Scientist: How does an antibody grip a surface where acidic and basic side chains sit among small residues and exposed backbone? That is the problem at this site on a Cupin 2 conserved barrel domain-containing protein from Pseudomonadota.

The target is: MTMRIHVHAELAGDYDLRDLDTFRLDGAHEIKTGIVRIAKGTRSPAAGLRALADHEIGYVVSGKVRVETEAGVLDVSCGDTLIASPDIPHATTALEDTVIFFALAIRCKVE

The starting antibody Fv is: VH: QVQLQQSGTELVMPGASVKMSCKASGYNVKKYPMHWVKQRPGQGLEWIGSIFFRFSEASHNEKFKGKATLTVDESSSTAYMQLSSLTSEDSAVYFCSRLVSGKNGKDYWGQGTSVTVSS VL: DIVLTQSPAILSVSPGERVSFSCRASQNIDDFLHWYQQRTNESPRLIIKYANTLESGIPSRFSGSGSGTDFTLSINSVESEDIADYYCQQNWNEPRTFGGGTKLELK

Structure prediction before any mutation:
Amino acid sequence: MTMRIHVHAELAGDYDLRDLDTFRLDGAHEIKTGIVRIAKGTRSPAAGLRALADHEIGYVVSGKVRVETEAGVLDVSCGDTLIASPDIPHATTALEDTVIFFALAIRCKVE
Amino acid sequence: QVQLQQSGTELVMPGASVKMSCKASGYNVKKYPMHWVKQRPGQGLEWIGSIFFRFSEASHNEKFKGKATLTVDESSSTAYMQLSSLTSEDSAVYFCSRLVSGKNGKDYWGQGTSVTVSS
Amino acid sequence: DIVLTQSPAILSVSPGERVSFSCRASQNIDDFLHWYQQRTNESPRLIIKYANTLESGIPSRFSGSGSGTDFTLSINSVESEDIADYYCQQNWNEPRTFGGGTKLELK
């Protein structure tokens, strides 16, 4: 077990997603971390709504996004934390140039 | 230098399909979607859709759902658009473009591909 | 879909005059409005991004203003090279939409 530092690199473009680390906890669970830049006016996914099979934690490092869900639309600003349960369809549009740190809690199947 | 080079003019029969290309160079295509825009003779601009090279993730204007199919080949940095079941309404110039996004974004346009559907 | 309505359809002016192009959005689009110029037989090119930011390489005689639903592109002293069609375009919501255009002519 080591201490790892992901030095802040310049993120660029309309959509720049970088994987950081994936941690295997007890052989049955993983945590995947990443960082993403979404430029003002860019939407992810490109069309429709997308649901992830994992729990998602997103922290807005800078900027502001509009999140569309089946229940409605909400704004998530710098300093806010978004938590999404599995299978919640959503889409994210950047209202400003935005950087988000995220983590996915992945449950592997038990053998 | 950013450059978008489009394939050449197409003269096609009604009911046929056509597939055109847009080769991108001078930037990292993974970080920007490619947009497609239609312009009929003497008329304005109409957004067809966009596609991210990463994940081959496309979005279409509802008007073009079923008409236009967007694909990419990341290894050649080339985007493609196929138009199906062609009619005279499809006679137009088709542009690929990296449309502006972000506060410091720049736009880039291909030279256009002219499609003429004969009667 | 967000409708962008440009007016007038044609502007006829003398060289050196100030001209203004109007674009009205069917709903609030904040500052997500961009202006394009298209000369005959050319691809469009960006003039103004996000309502009021001049694109690099575009002459300072061009300017943009507005927010919300009403937007204006201005040329403070028209030159012959400015003869073109002008389009507004929004990226607030998909589909991205363009206005119908305004043709600039010199008298």

Colleague: All structures and binding effects here are computed predictions, not measurements. Numbering runs sequentially along each chain. I call antibody residues heavy or light, and the best design so far the working design.

Scientist: The first round takes heavy Lys31 to Tyr and heavy Arg54 to Phe. Does the variant lose affinity?

Colleague: Yes, a large loss is predicted. Heavy Tyr31 still lies against target Asp16, but gives up lysine's salt bridge to it and a backbone hydrogen bond with target Tyr15. Heavy Phe54 loses arginine's hold on target Leu17. The new packing apparently cannot repay these losses.

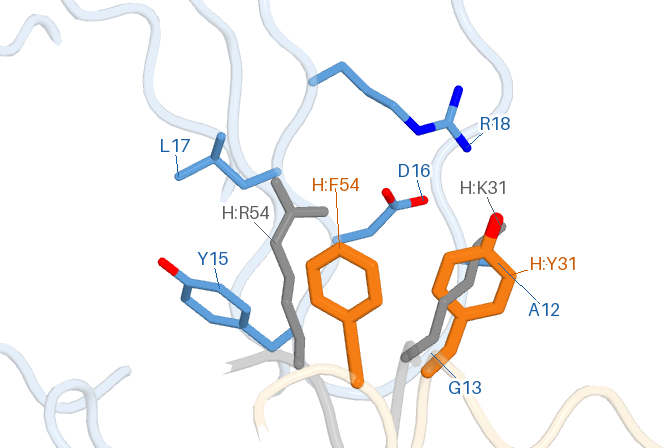
Heavy Lys31 to Tyr and Arg54 to Phe near target Tyr15, Asp16 and Leu17, with old side chains gray, new ones orange and target residues blue. In every panel, a dashed line is a polar contact in that particular model; the description keeps to bonds found in a majority of the models.

Scientist: Would heavy Ala58 to Leu with light Asn91 to Asp outcompete the working design?

Colleague: No, it is predicted to lose badly. Heavy Ala58 only grazes target Ala46 and Ala47, as light Asn91 does target Lys40 and Gly41. The variant has no reliable modelled placement, so contacts cannot explain the loss.

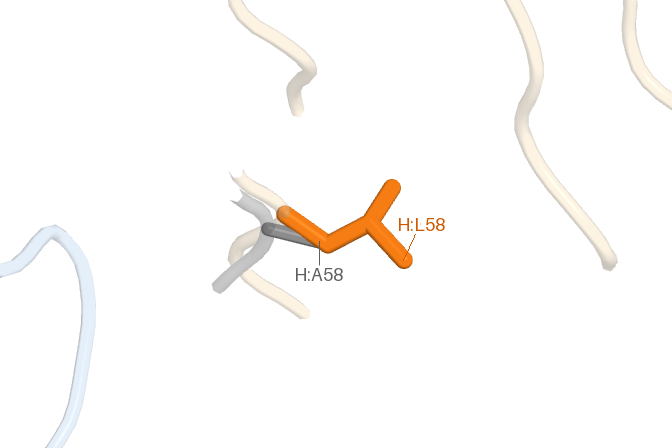
Heavy Ala58 to Leu, with no target residue close enough to draw.

Scientist: Is heavy Ala58 to Leu with heavy Ser59 to Arg a stronger binder or a weaker one?

Colleague: A far weaker one, by prediction, with an uncertain binding geometry. Heavy Ser59 hydrogen bonds to the backbone of target Ala46, and two bulky replacements may crowd that loop.

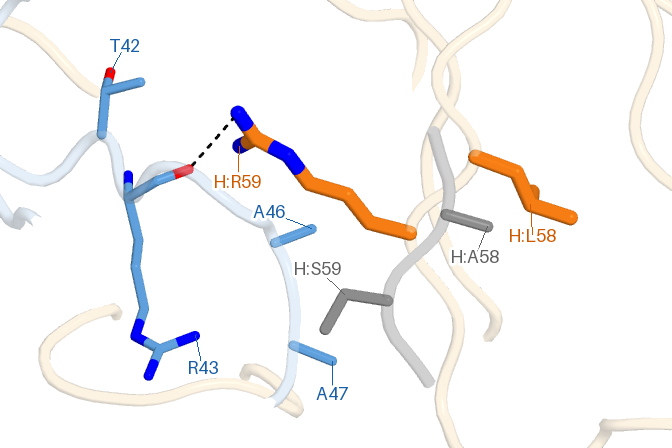
Heavy Ser59 to Arg and Ala58 to Leu near target Thr42, Arg43, Ala46 and Ala47.

Scientist: How does heavy Leu99 to Pro change binding?

Colleague: It erodes predicted binding. Leucine just brushes target Asp14, and proline makes no lasting contact. Despite gains elsewhere, heavy Lys103 loses its backbone hydrogen bond to target Asp97, suggesting that proline reshapes CDR-H3.

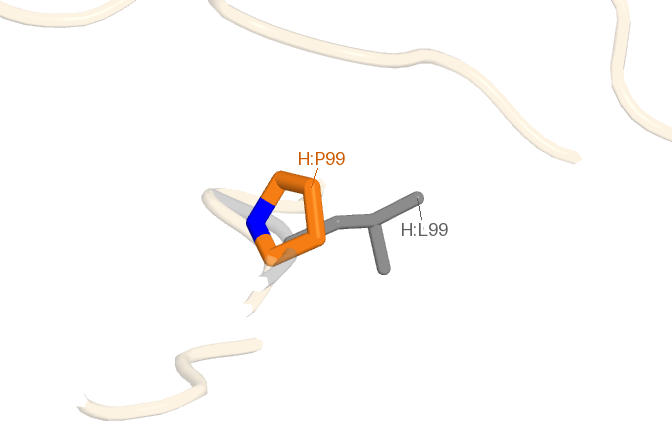
Heavy Leu99 to Pro, with no target residue within drawing distance.

Scientist: Does heavy Ser101 to His cost affinity?

Colleague: Yes, predicted affinity falls. Serine hydrogen bonds to target Thr42 and the backbone of target Lys40. Histidine keeps only the first bond, while packing against target Asp14 and Thr42. The ring may be too large here.

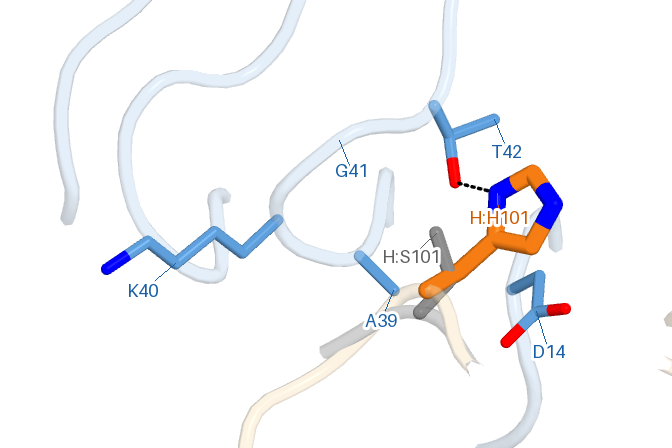
Heavy Ser101 to His among target Asp14, Lys40 and Thr42.

Scientist: Would heavy Ser59 to Glu beat the working design?

Colleague: No, it is expected to lose. Glutamate still rests on target Ala46 and Ala47 but lacks serine's hydrogen bond to the backbone. A carboxylate probably suits these uncharged residues poorly.

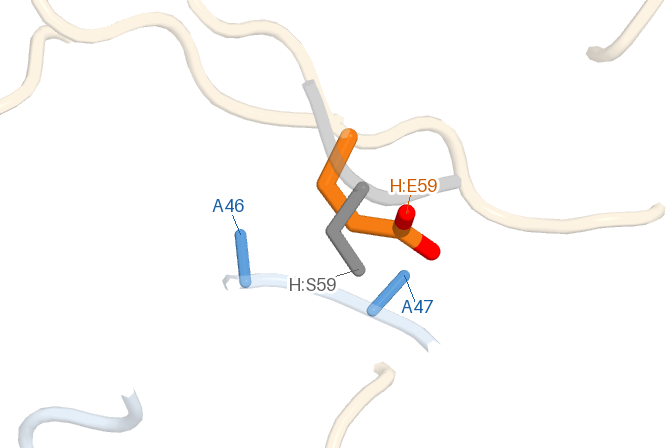
Heavy Ser59 to Glu beside target Ala46 and Ala47.

Scientist: Which describes heavy Leu99 to Ala, stronger or weaker?

Colleague: Weaker, in the prediction. Both side chains only skim target Asp14, but heavy Ser101 switches its hydrogen bond from target Thr42 to Asp14, and heavy Lys103 again loses its bond to target Asp97. Leucine may support the loop's shape.

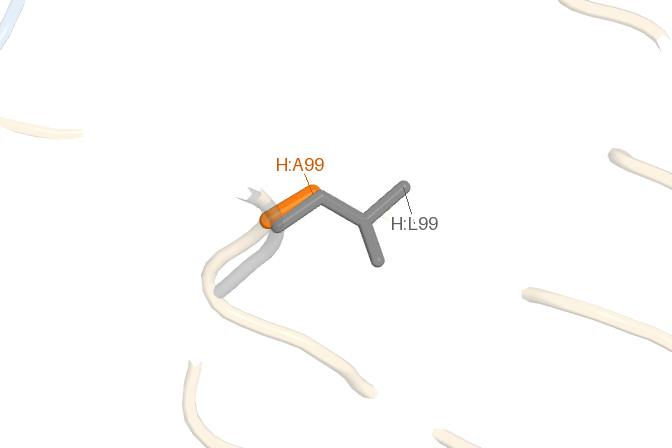
Heavy Leu99 to Ala, with no target residue near enough to show.

Scientist: What do heavy Tyr32 to Leu and heavy Ala58 to Leu do to binding?

Colleague: They sharply erode modelled binding, leaving no trustworthy placement. Heavy Tyr32 covers target Gly13 and Asp14, where a flat ring may fit better than a branched chain. Yet heavy Leu58 recurs in these large losses, never alone, so either could be responsible.

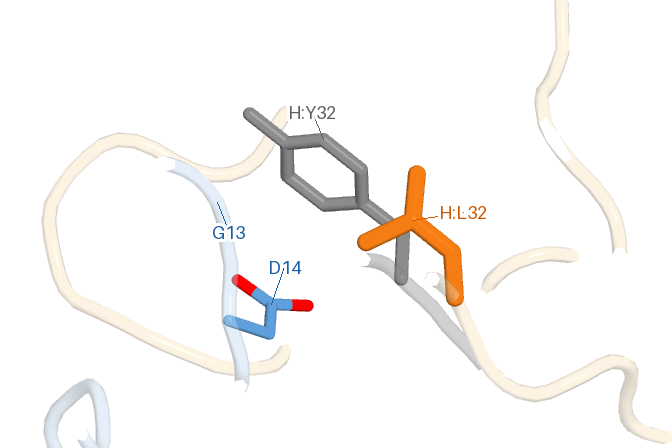
Heavy Tyr32 to Leu beside target Gly13 and Asp14.

Scientist: Is affinity lost with heavy Phe55 to Arg and light Tyr50 to Trp?

Colleague: No, predicted affinity rises, and this becomes the working design. Light Trp50 packs against target Lys40, as tyrosine does, but without the hydrogen bond to its backbone. Heavy Phe55 has no stable contact, while arginine there approaches the like-charged target Arg50. Heavy Arg54 and Ser59 lose hydrogen bonds, though light Trp92 gains packing on target Arg66. The contacts do not readily explain the gain.

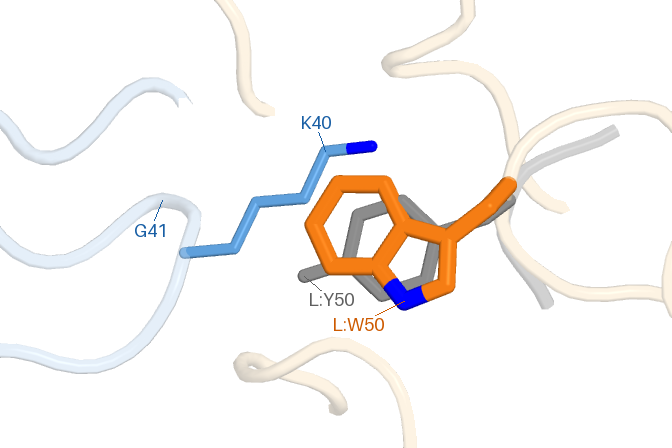
Light Tyr50 to Trp beside target Lys40 and Gly41.

Scientist: Would light Phe32 to Ser outcompete this new working design?

Colleague: No, it is predicted to lose. The phenyl ring lies against target Lys40 and Leu95, and serine holds neither. That patch seems to need a nonpolar cover.

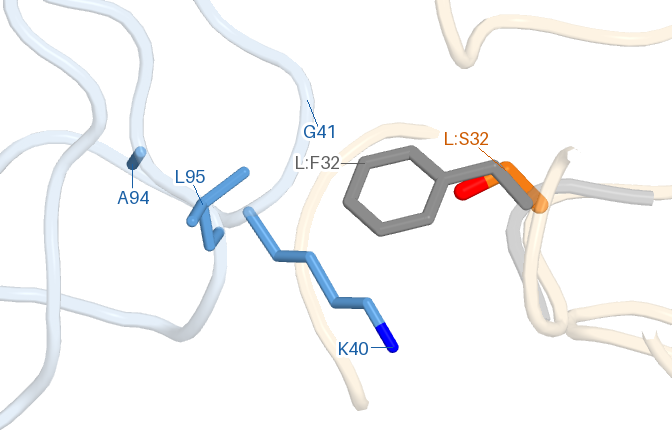
Light Phe32 to Ser near target Lys40, Gly41 and Leu95.

Scientist: Is light Asp31 to Gln with light Trp50 to Tyr stronger or weaker?

Colleague: Much weaker, as computed, with no dependable arrangement. The pair removes both a salt bridge and tryptophan packing at target Lys40. Since tyrosine is tolerated in the starting design, I suspect the lost charge, though it is not tested alone.

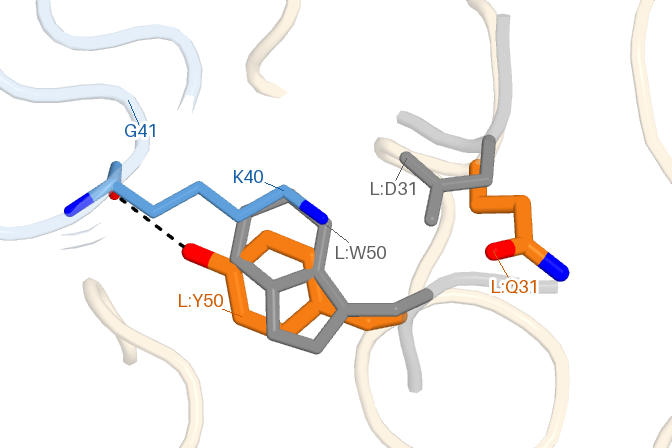
Light Trp50 to Tyr and Asp31 to Gln beside target Lys40 and Gly41.

Scientist: Briefly, how does light Phe32 to Ile affect binding?

Colleague: It severely erodes predicted binding, and the complex cannot be placed with confidence. Being nonpolar is apparently insufficient, as target Lys40 and Leu95 may need the ring's reach and flat face.

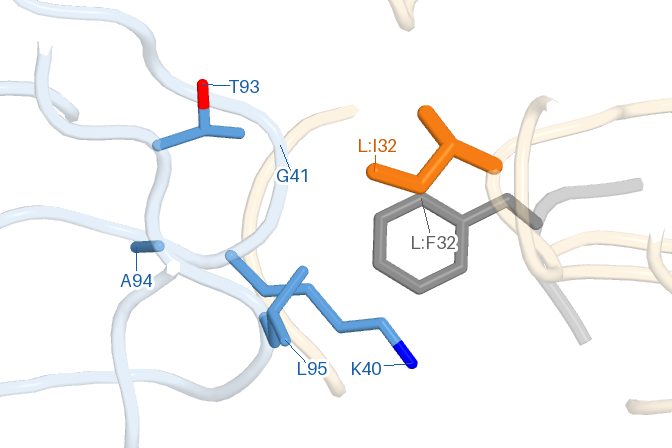
Light Phe32 to Ile near target Lys40, Thr93 and Leu95.

Scientist: Does heavy Ser59 to Leu with light Phe32 to Ile lose affinity?

Colleague: Yes, the predicted loss is large. Heavy Ser59 sits against target Ala46, and light Phe32 against target Lys40 and Leu95, but the new contacts are unresolved. Light Ile32 alone does similar damage, so this says little about heavy Leu59.

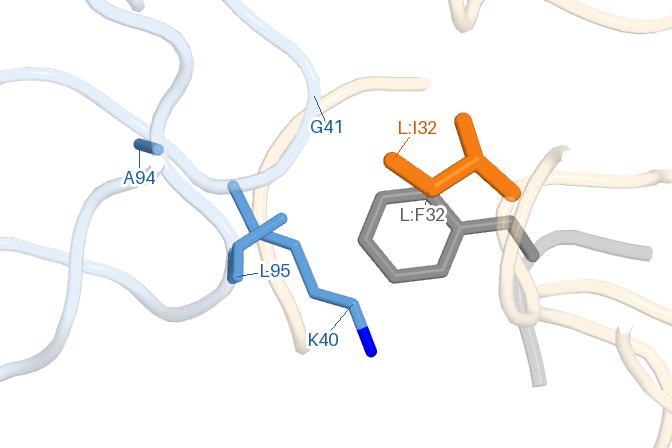
Light Phe32 to Ile beside target Lys40, Gly41, Ala94 and Leu95.

Scientist: Would heavy Ser101 to Ala outcompete the working design?

Colleague: Yes, the prediction suggests it would, and it is carried forward. By now serine only brushes target Asp14, Ala39, Lys40 and Thr42, and alanine does likewise, while heavy Phe52 regains packing on target Ala46. Shedding an unpaired hydroxyl without adding bulk may help.

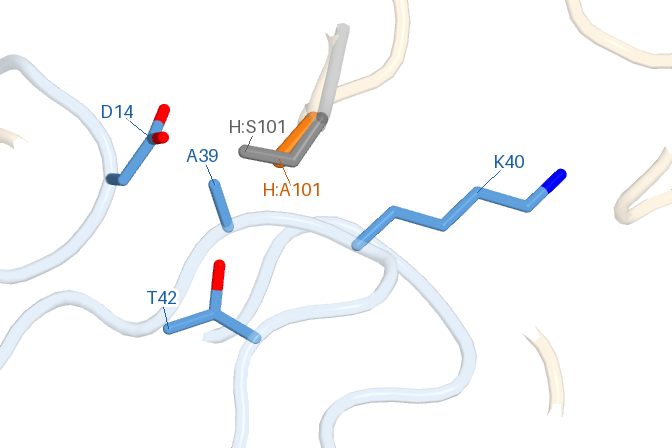
Heavy Ser101 to Ala among target Asp14, Ala39, Lys40 and Thr42.

Scientist: Do heavy Glu57 to Pro and heavy Gly102 to Ala give a stronger or weaker binder?

Colleague: A far weaker one is predicted. Proline forfeits glutamate's salt bridge with target Arg50 and most of its packing on target Pro45 and Ala46. Heavy Ala102 keeps glycine's backbone hydrogen bond with target Lys40. That points toward the proline, without isolating it.

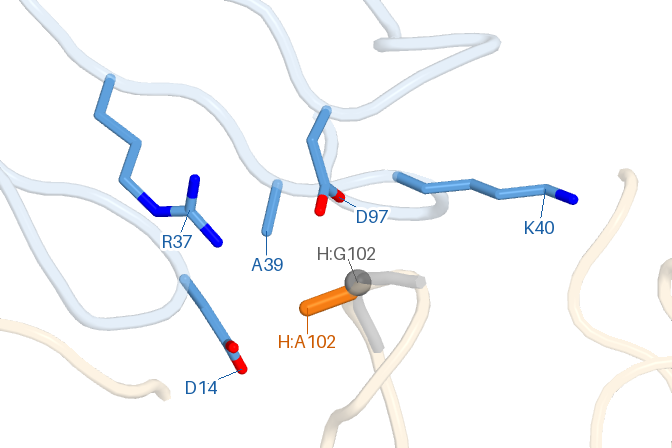
Heavy Gly102 to Ala near target Ala39, Lys40 and Asp97.

Scientist: How do heavy Lys31 to Trp and heavy Pro33 to Arg change binding?

Colleague: They greatly erode computed binding. Tryptophan lies against target Asp16 and Arg18 but loses the salt bridge and the backbone bond to target Tyr15. Heavy Arg33 makes a backbone hydrogen bond to target Asp14, which loses its packing from heavy Pro33 and Tyr32. The original fit seems to matter more than added bulk.

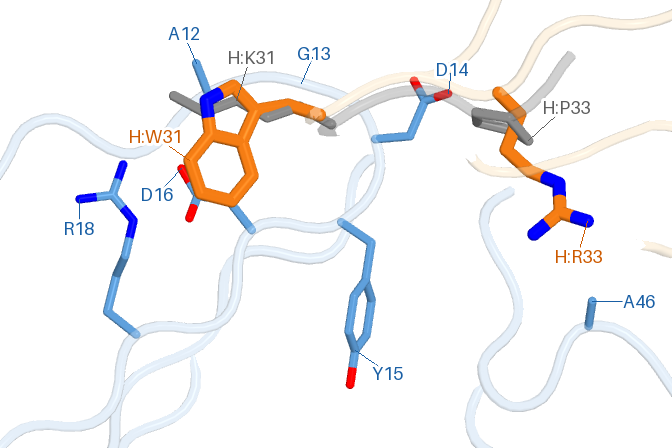
Heavy Lys31 to Trp and Pro33 to Arg near target Asp14, Tyr15, Asp16 and Arg18.

Scientist: Does heavy Ser59 to Gly with light Arg96 to Ile lose affinity?

Colleague: No, it gains predicted affinity, and both replacements are kept. Heavy Gly59 touches target Ala46 more lightly than serine, and light Ile96 drops arginine's faint contact with target Gly41. Meanwhile heavy Phe52 shifts from target Ala46 to Thr42, heavy Arg54 meets target Leu17, and light Glu94 meets target Arg43. Together, the smaller side chains may let their neighbors settle.

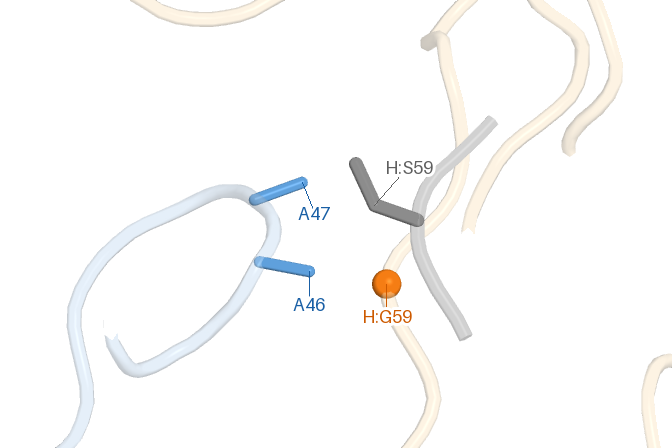
Heavy Ser59 to Gly beside target Ala46 and Ala47.

Scientist: Which design comes out best overall?

Colleague: The one carrying heavy Arg55, Gly59 and Ala101 with light Trp50 and Ile96. It is predicted to bind far better than the start, with a confidently modelled interface.

Its sequence is: VH: QVQLQQSGTELVMPGASVKMSCKASGYNVKKYPMHWVKQRPGQGLEWIGSIFFRRSEAGHNEKFKGKATLTVDESSSTAYMQLSSLTSEDSAVYFCSRLVAGKNGKDYWGQGTSVTVSS VL: DIVLTQSPAILSVSPGERVSFSCRASQNIDDFLHWYQQRTNESPRLIIKWANTLESGIPSRFSGSGSGTDFTLSINSVESEDIADYYCQQNWNEPITFGGGTKLELK

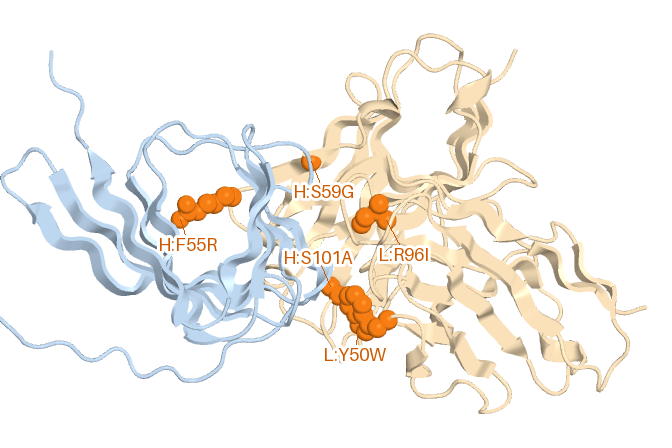
The whole final complex, with the target pale blue, the antibody pale orange and side chains that differ from the start as orange spheres.

Scientist: So what does this target want from a binder?

Colleague: The predictions favor surrounding target Lys40 with an acid at light 31, aromatic rings at light 32 and 50, and a backbone hydrogen bond from heavy Gly102. They favor complementary charges, with heavy Lys31 facing target Asp16 and heavy Glu57 facing target Arg50. In the best model, heavy Arg54 also pairs with target Asp19, heavy Tyr32 and Pro33 cover target Asp14, and light Trp92 covers target Arg66 and Leu95.

Around those contacts, they favor small residues at heavy 59 and 101, and leucine at heavy 99. They disfavor removing the light Phe32 ring and, though the evidence comes only from paired replacements, breaking salt bridges or placing leucine at heavy 58.